Nanobody recognition of a YlbF family regulator

The target was a bacterial YlbF family regulator, or possibly one domain of it.

Target sequence: MSEVERLTDELCRAIRTSREYAEYKEAYKILEQYPGLLRETNELRRQNFELQNSEDSDGMFDRVETFRKNYAELRKHQEVSDFLQAELCLARMVQSIGNAVTGCLDMNVDFLD

Starting nanobody sequence: QVQLQESGGGLVQAGDSLRLSCAASGRPISFKIMGWFRQAPGKEREFVAASGSGTKYADSVKGRFTISRNNAKNTVYLQMNSLKPEDTAVYYCVAIGLEPENPNTRPILKVYWGQGTQVTVSS

Modelled complex:
């Protein structure tokens, strides 16, 4: 096992034992005790992805306004709010790690000019 | 905060042309879509035109109205030709962009509305 592979394994173990991951797992476990809320939460997460990648100009304005109203209403449930917060915190940690890994390289990219 | 301000409305005669402008001010933001809606007295607000990755027009204005943007100035324009009395309405600038992330929420899309500018077309 290379030094890089060994340190990668240690990093993954640290992530899996992190507070961010523990809070994510606990928040998800609580949310899944409410199958209706879980289903609605996943549907709104899917809609958000589709809206950000959609080009339907005449229907888009109404869809965004409706999505925002439904999202705000769903977040009134503490279980949903806690899960979305925990997911965001975990996502930020993972993104920061990814940025550090890619940012440590000095690769020549002049061919892209 | 982001504000949209329309200009260029007024009173014209049927067959005339008019050019509306809408400038965004406040926090710098890149809008995914900018466009126009209109509302005639006693009617519901209706879509007119939008500019995003391409352009879209309501059927009632195709061939007569042209939307364009200056992204460097966060400004959208609506050139309205061959105006008809049926085009009489308050015209609203509209835009869609990501609301910036705060510590507690993931950014999601938001619709921004202008205050409106009156267009009146007499016969």
């Amino acid at each position: 096992m290379s030094e890089v592979e060994r340190l990668t394994d240690e990093l993954c173990r640290a992530i899996r034992t992190s507070r961010e991951y523990a809070e994510y797992k606990e928040a998800y476990k609580i949310l899944e005790q409410y199958p209706g809320l879980l289903r609605e939460t996943n549907e709104l997460r899917r809609q958000n992805f589709e809206l950000q990648n959609s080009e339907d100009s005449d229907g888009m304005f109404d869809r965004v306004e409706t999505f925002r109203k439904n999202y705000a209403e769903l977040r009134k449930h503490q279980e949903v709010s806690d899960f979305l917060q925990a997911e965001l915190c975990l996502a930020r940690m993972v993104q920061s790690i990814g940025n550090a890994v890619t940012g440590c390289l000095d690769m020549n990219v002049d061919f892209l000019d | 905060q982001v504000q949209l301000q329309e200009s260029g409305g007024g009173l014209v005669q049927a067959g005339d042309s008019l050019r509306l402008s809408c400038a965004a001010s406040g926090r710098p933001i890149s809008f995914k879509i900018m466009g126009w809606f209109r509302q005639a007295p006693g009617k519901e607000r209706e879509f007119v035109a939008a500019s995003g990755s391409g352009t879209k027009y309501a059927d009632s204005v195709k061939g007569r109205f042209t939307i364009s943007r200056n992204n460097a100035k966060n400004t959208v324009y609506l050139q309205m030709n061959s105006l008809k009395p049926e085009d009489t309405a308050v015209y609203y600038c509209v835009a869609i962009g990501l609301e910036p992330e705060n510590p507690n929420t993931r950014p999601i899309l938001k619709v921004y509305w202008g205050q409106g500018t009156q267009v009146t077309v007499s016969s």

The site was mostly helical, with a loop from S54 to D58. It offered nonpolar side chains (L51, M60, F61, V64, F67, Y71, L84, L88) among acids and arginines. The starting nanobody covered target F61 with framework and CDR residues, met the loop with CDR1 and CDR2, and laid CDR3 along the helices. Both chains are numbered sequentially, not by an antibody scheme.

All structures and effects on binding described here came from computation, not experiment. Each variant was compared with the parent sequence, the best design up to that point.

The CDR3 substitutions I96->R, T105->E and R106->I were predicted to impair binding severely. No reliable pose emerged. Binder I96 had rested on target M60, F61 and V64, where a charged arginine would plausibly fit poorly, although the loss of R106 packing on target L88 may also have mattered.

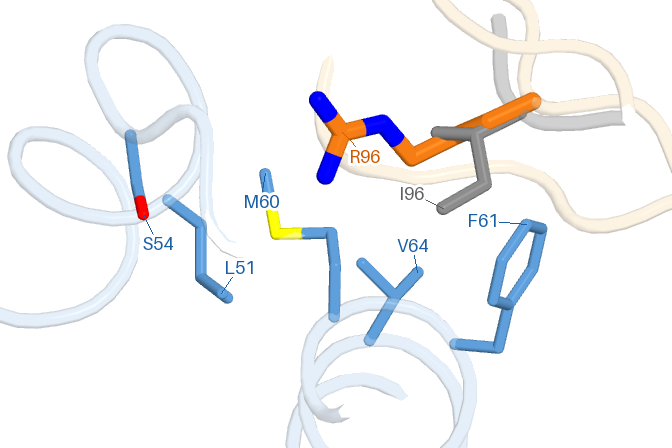
I96->R near target M60, F61 and V64, overlaid on the earlier pose, with the old side chain gray, the new one orange and target residues blue. These views use one predicted model apiece and draw its polar contacts as dashes; a bond that most other predictions lack is treated as absent in the text.

With N102->D and N104->Y in CDR3, the rank was essentially unchanged. Position 102 kept its hydrogen bond to target R92, a backbone interaction, and position 104 remained peripheral. A new salt bridge between binder K56 and target D58 did not earn the variant a place as parent.

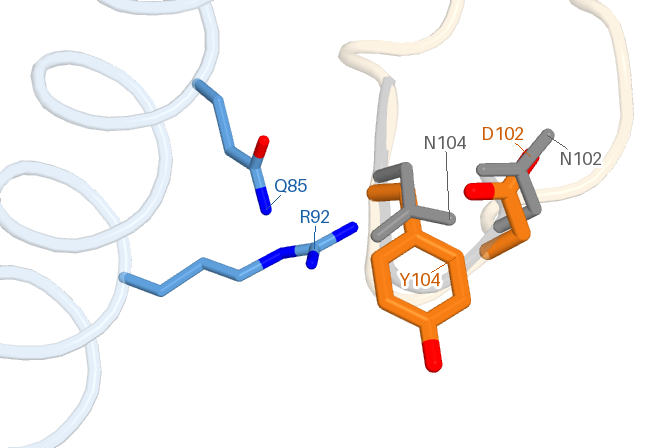
N104->Y and N102->D with target Q85 and R92.

A variant carrying L98->K, P107->L, I108->P and L109->I in CDR3 ranked far lower. The pose shifted, and although binder L107 and I109 found new backbone hydrogen bonds to target N48, position 108 left target F67 and R68. The salt bridge from binder E99 to R68 and the backbone bonds to target R92 also disappeared, suggesting that the rearrangement cost more than it supplied.

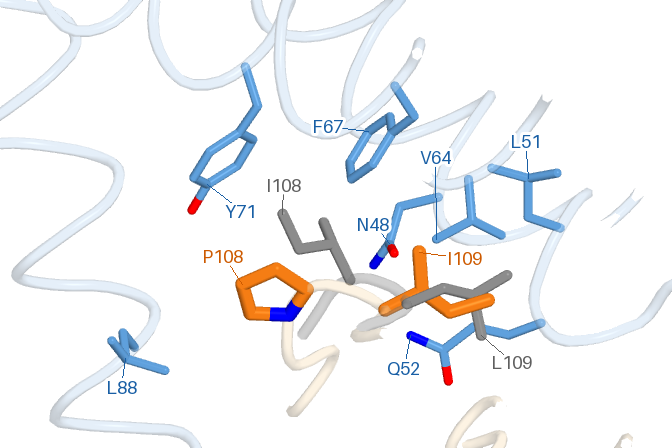
L109->I and I108->P near target L51, F67 and Y71, with the old binder overlaid on the new pose.

Combining A50->S in CDR2 with V94->I, I96->W and P103->F in CDR3 was computed to be highly unfavorable. The complex could not be modelled with confidence. Binder positions 50, 94 and 96 had all packed on target F61, so added bulk or polarity may have disturbed a close fit.

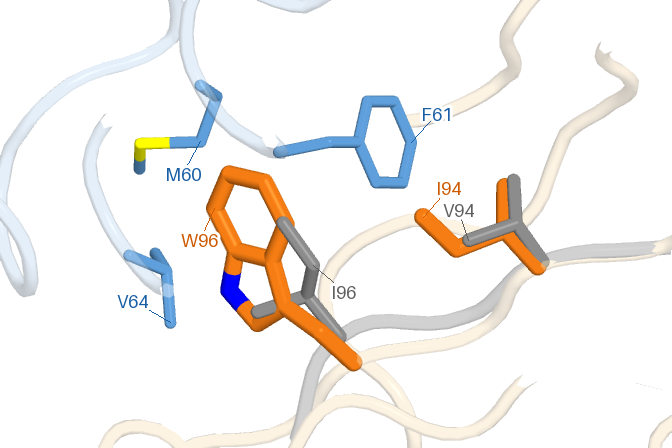
I96->W and V94->I near target M60, F61 and V64, overlaid on the earlier pose.

The CDR3 set V94->I, N104->V and I108->H was predicted to diminish binding sharply. It gave no dependable pose. Binder I108 had lain against target F67, R68 and Y71, and the more polar histidine may have suited that surface less well, though crowding of target F61 by I94 was also possible.

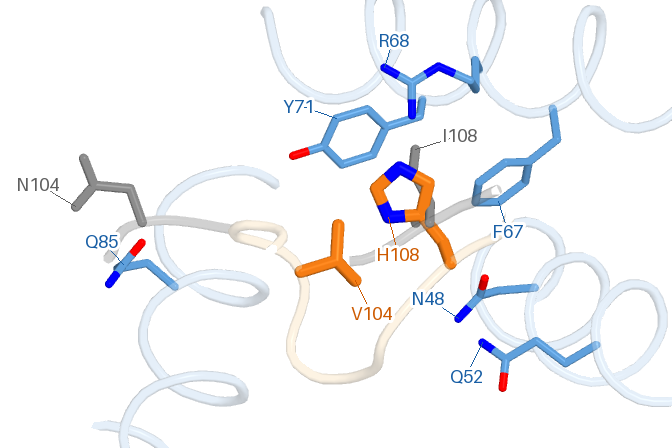
I108->H and N104->V with target F67, R68, Y71 and Q85.

Pairing I96->W with N104->S in CDR3 produced a much lower rank. Again the pose was unresolved. Since binder N104 had only grazed the target, the likelier cause was the large indole replacing isoleucine against target M60, F61 and V64.

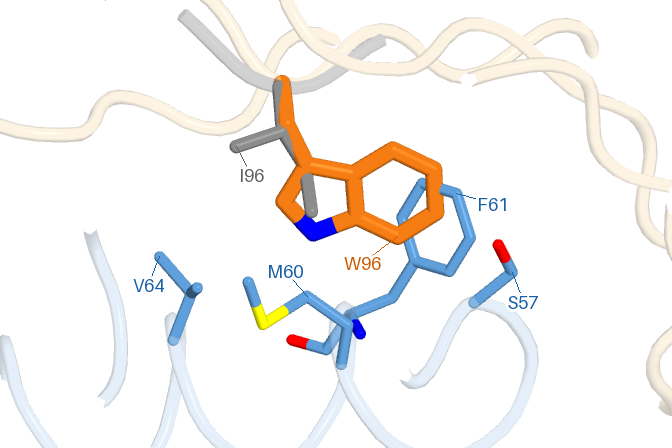
I96->W near target M60, F61 and V64, overlaid on the earlier pose.

P28->T in CDR1, together with L98->K and R106->Y in CDR3, was predicted to improve binding. Binder R106 had packed on target L88, whereas Y106 packed on Y71 and L84 and hydrogen-bonded to E87, a natural use of an aromatic ring tipped with a hydroxyl. The binder P107 backbone also bonded to target N48. With T28 making no lasting contact and K98 only brushing target Q52, tyrosine was the probable, though unisolated, contributor. This variant became the parent sequence.

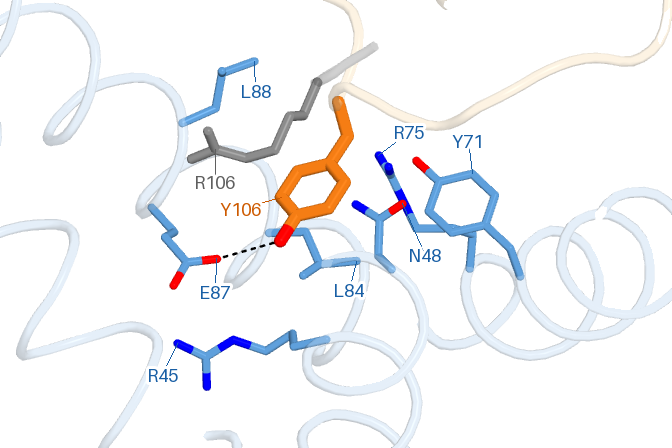
R106->Y with target Y71, L84, E87 and L88.

The variant with K32->N in CDR1 and I108->Y, L109->V and K110->V in CDR3 ranked far below the new parent. No credible pose was found. Binder K32 had bonded to the target S54 backbone, while positions 108 to 110 had covered target L51, V64, F67, R68 and Y71. Altered reach and shape in either region could have been responsible.

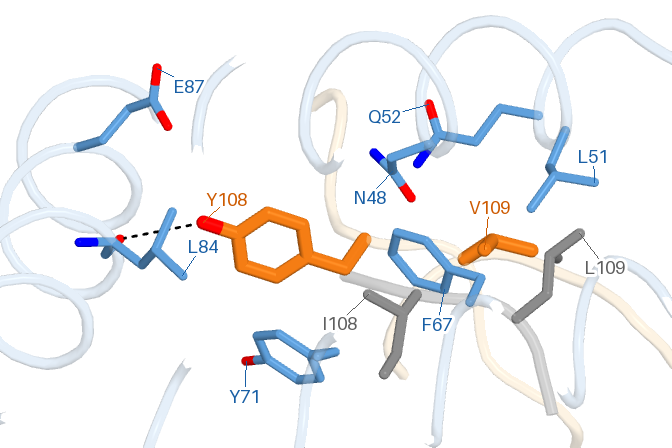
L109->V and I108->Y with target L51, Q52, F67 and Y71.

M34->W in CDR1 and T105->Q in CDR3 were computed to be favorable, and both were carried forward. Binder W34 came lightly against target F61, and Q105 stayed as marginal as threonine had been. Packing on F61 was regained by binder V111 but lost by A50. These small changes did not clearly explain the gain.

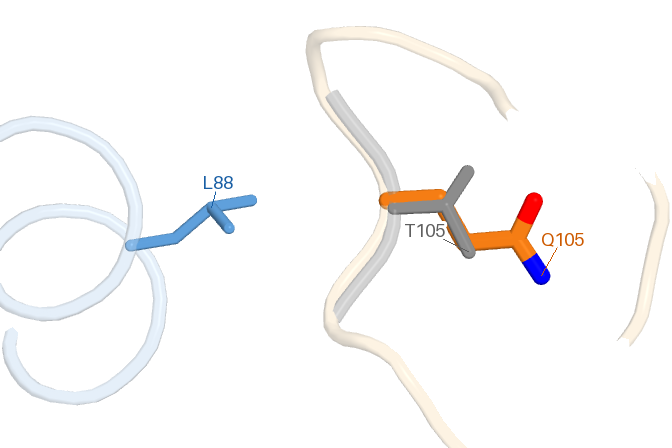
T105->Q beside target L88.

Y106->A with I108->V, both in CDR3, ranked lower. Alanine gave up the packing on target Y71 and L84 and the hydrogen bond to E87, while valine kept F67 and Y71 but no longer reached R68. Both smaller side chains presumably left the helical surface less well covered.

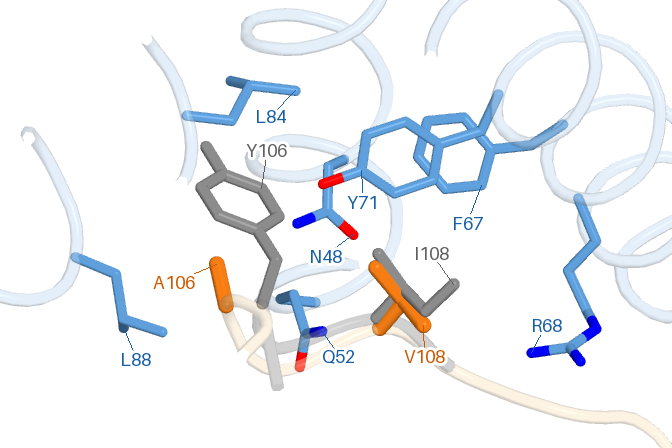
I108->V and Y106->A with target F67, R68, Y71 and L84.

Introducing G52->H in CDR2 and V94->M, N104->Y and K110->S in CDR3 was predicted to impair binding greatly. Binder H52 bonded to the backbone of target S54 and E55, M94 still packed on F61, and S110 bonded to R68. However, binder S53 lost its backbone pairing with E55, and V111 left F61. Those losses may have outweighed the additions, but only partly explained so large a drop.

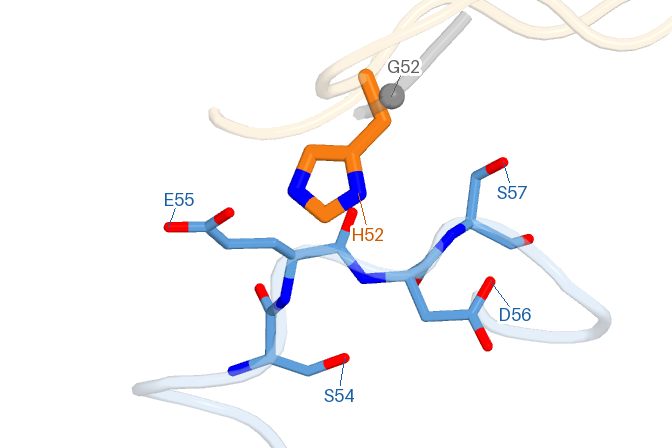
G52->H beside target S54, E55, D56 and S57.

The CDR3 substitutions E99->D, N102->D, N104->Y and Q105->G were predicted to boost binding, and this variant became the parent sequence. Binder D99 preserved the salt bridge to target R68, and three previously marginal positions engaged: D102 packed on and bonded to Y71, Y104 packed on R75 and bonded through its backbone to Q85, and the G105 backbone bonded to R92. Binder Y106 also gained packing on L88. Because D102 and Y104 had been neutral earlier, their value seemed to depend on context, perhaps on the backbone freedom of glycine.

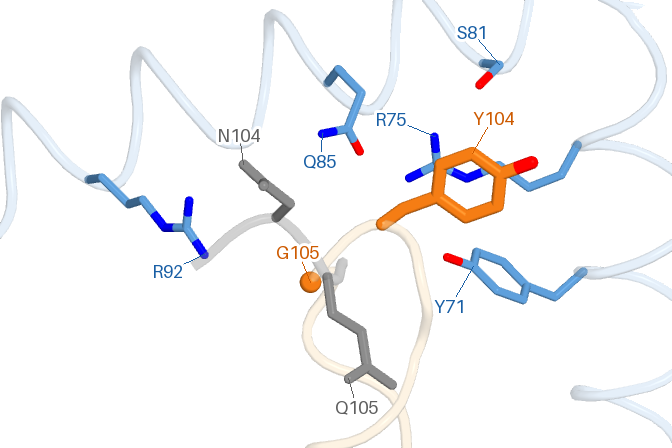
N104->Y and Q105->G near target R75, Q85 and R92, with the old binder overlaid on the new pose.

S53->N in CDR2, with Y106->I and L109->I in CDR3, was computed to be strongly unfavorable. Of the tyrosine's target partners, binder I106 kept only L84, and having no hydroxyl it could not bond to E87. Binder N53 lost a hydrogen bond to the target E55 backbone, and K32 lost its bonds to L51 and S54. New contacts from I109 to target N48 and F67 apparently did not compensate.

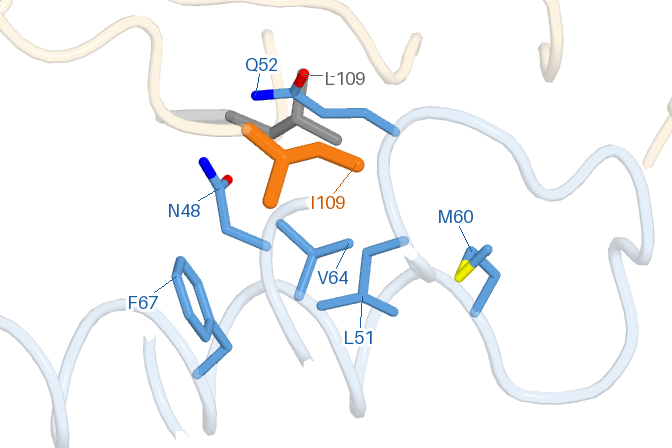
L109->I with target N48, L51, V64 and F67.

A large fall in rank followed I33->M in CDR1, A50->S in CDR2 and Y106->G in CDR3. Binder M33 still covered target M60 and F61, and S50 was peripheral. Glycine, however, surrendered the packing on target Y71, L84 and L88 and the bond to E87, while binder S53 lost its hydrogen bonds to E55. Both ends of the interface thus appeared to loosen.

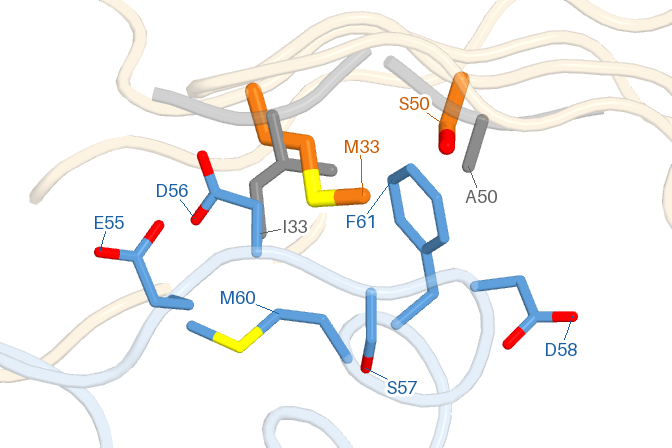
I33->M and A50->S with target E55, S57, M60 and F61.

G35->R in CDR1, A50->Y and S53->D in CDR2, and I108->E in CDR3 were together predicted to diminish binding markedly. The pose could not be assigned. In the parent's geometry, they would have put bulky groups near target F61, an acid beside E55 and a charge against F67 and Y71, any of which could have been disruptive.

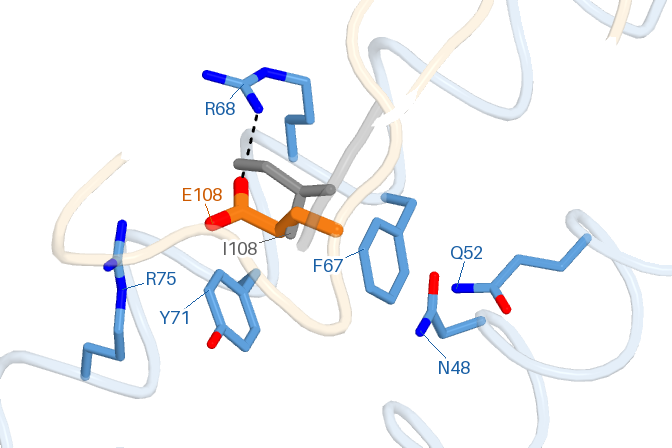
I108->E with target F67, R68 and Y71.

The CDR3 combination V94->D, I96->N, D99->G and Y106->W ranked much lower. It yielded no trustworthy pose. Polar groups replaced the binder's nonpolar cover for target F61, and the acid that had paired with R68 was removed, so tryptophan at binder position 106 could not be judged separately.

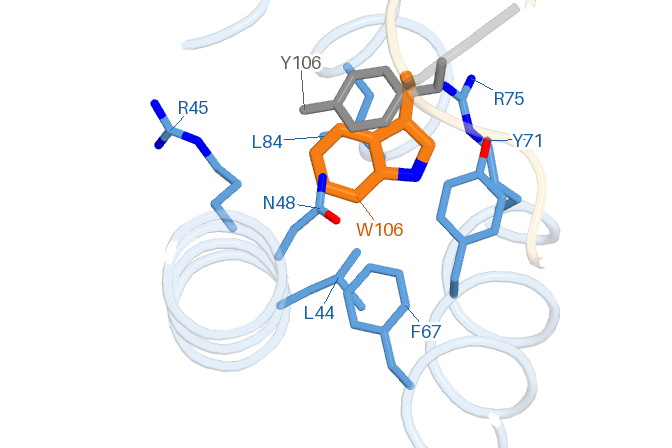
Y106->W near target Y71, R75 and L84, overlaid on the earlier pose.

The best design ranked far higher than the start and had a confidently predicted interface. It carried P28->T, M34->W, L98->K, E99->D, N102->D, N104->Y, Q105->G and R106->Y.

Final nanobody sequence: QVQLQESGGGLVQAGDSLRLSCAASGRTISFKIWGWFRQAPGKEREFVAASGSGTKYADSVKGRFTISRNNAKNTVYLQMNSLKPEDTAVYYCVAIGKDPEDPYGYPILKVYWGQGTQVTVSS

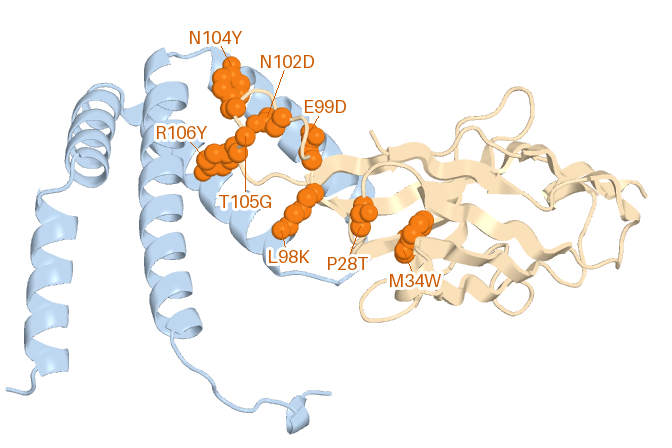
The final complex, with the target pale blue, the binder pale orange and side chains that differ from the start as orange spheres.

The predictions favored a binder that surrounded target M60, F61 and V64 with nonpolar side chains, namely I33, F37, V94, I96 and V111. Binder I108 suited target F67 and Y71, and L109 suited L51 and V64. Tyrosine was preferred at binder position 106, where it combined packing on target Y71, L84 and L88 with a hydrogen bond to E87. Around these, the favored design kept an acid at position 99 for target R68, D102, Y104 and G105 for target Y71, R75 and R92, and K32 and S53 for the backbone in and beside the target loop. Although substitutions were always tested in groups, the predictions argued against bulk or polarity at binder positions 94 and 96, against replacing I108 or L109, and against losing the tyrosine at 106.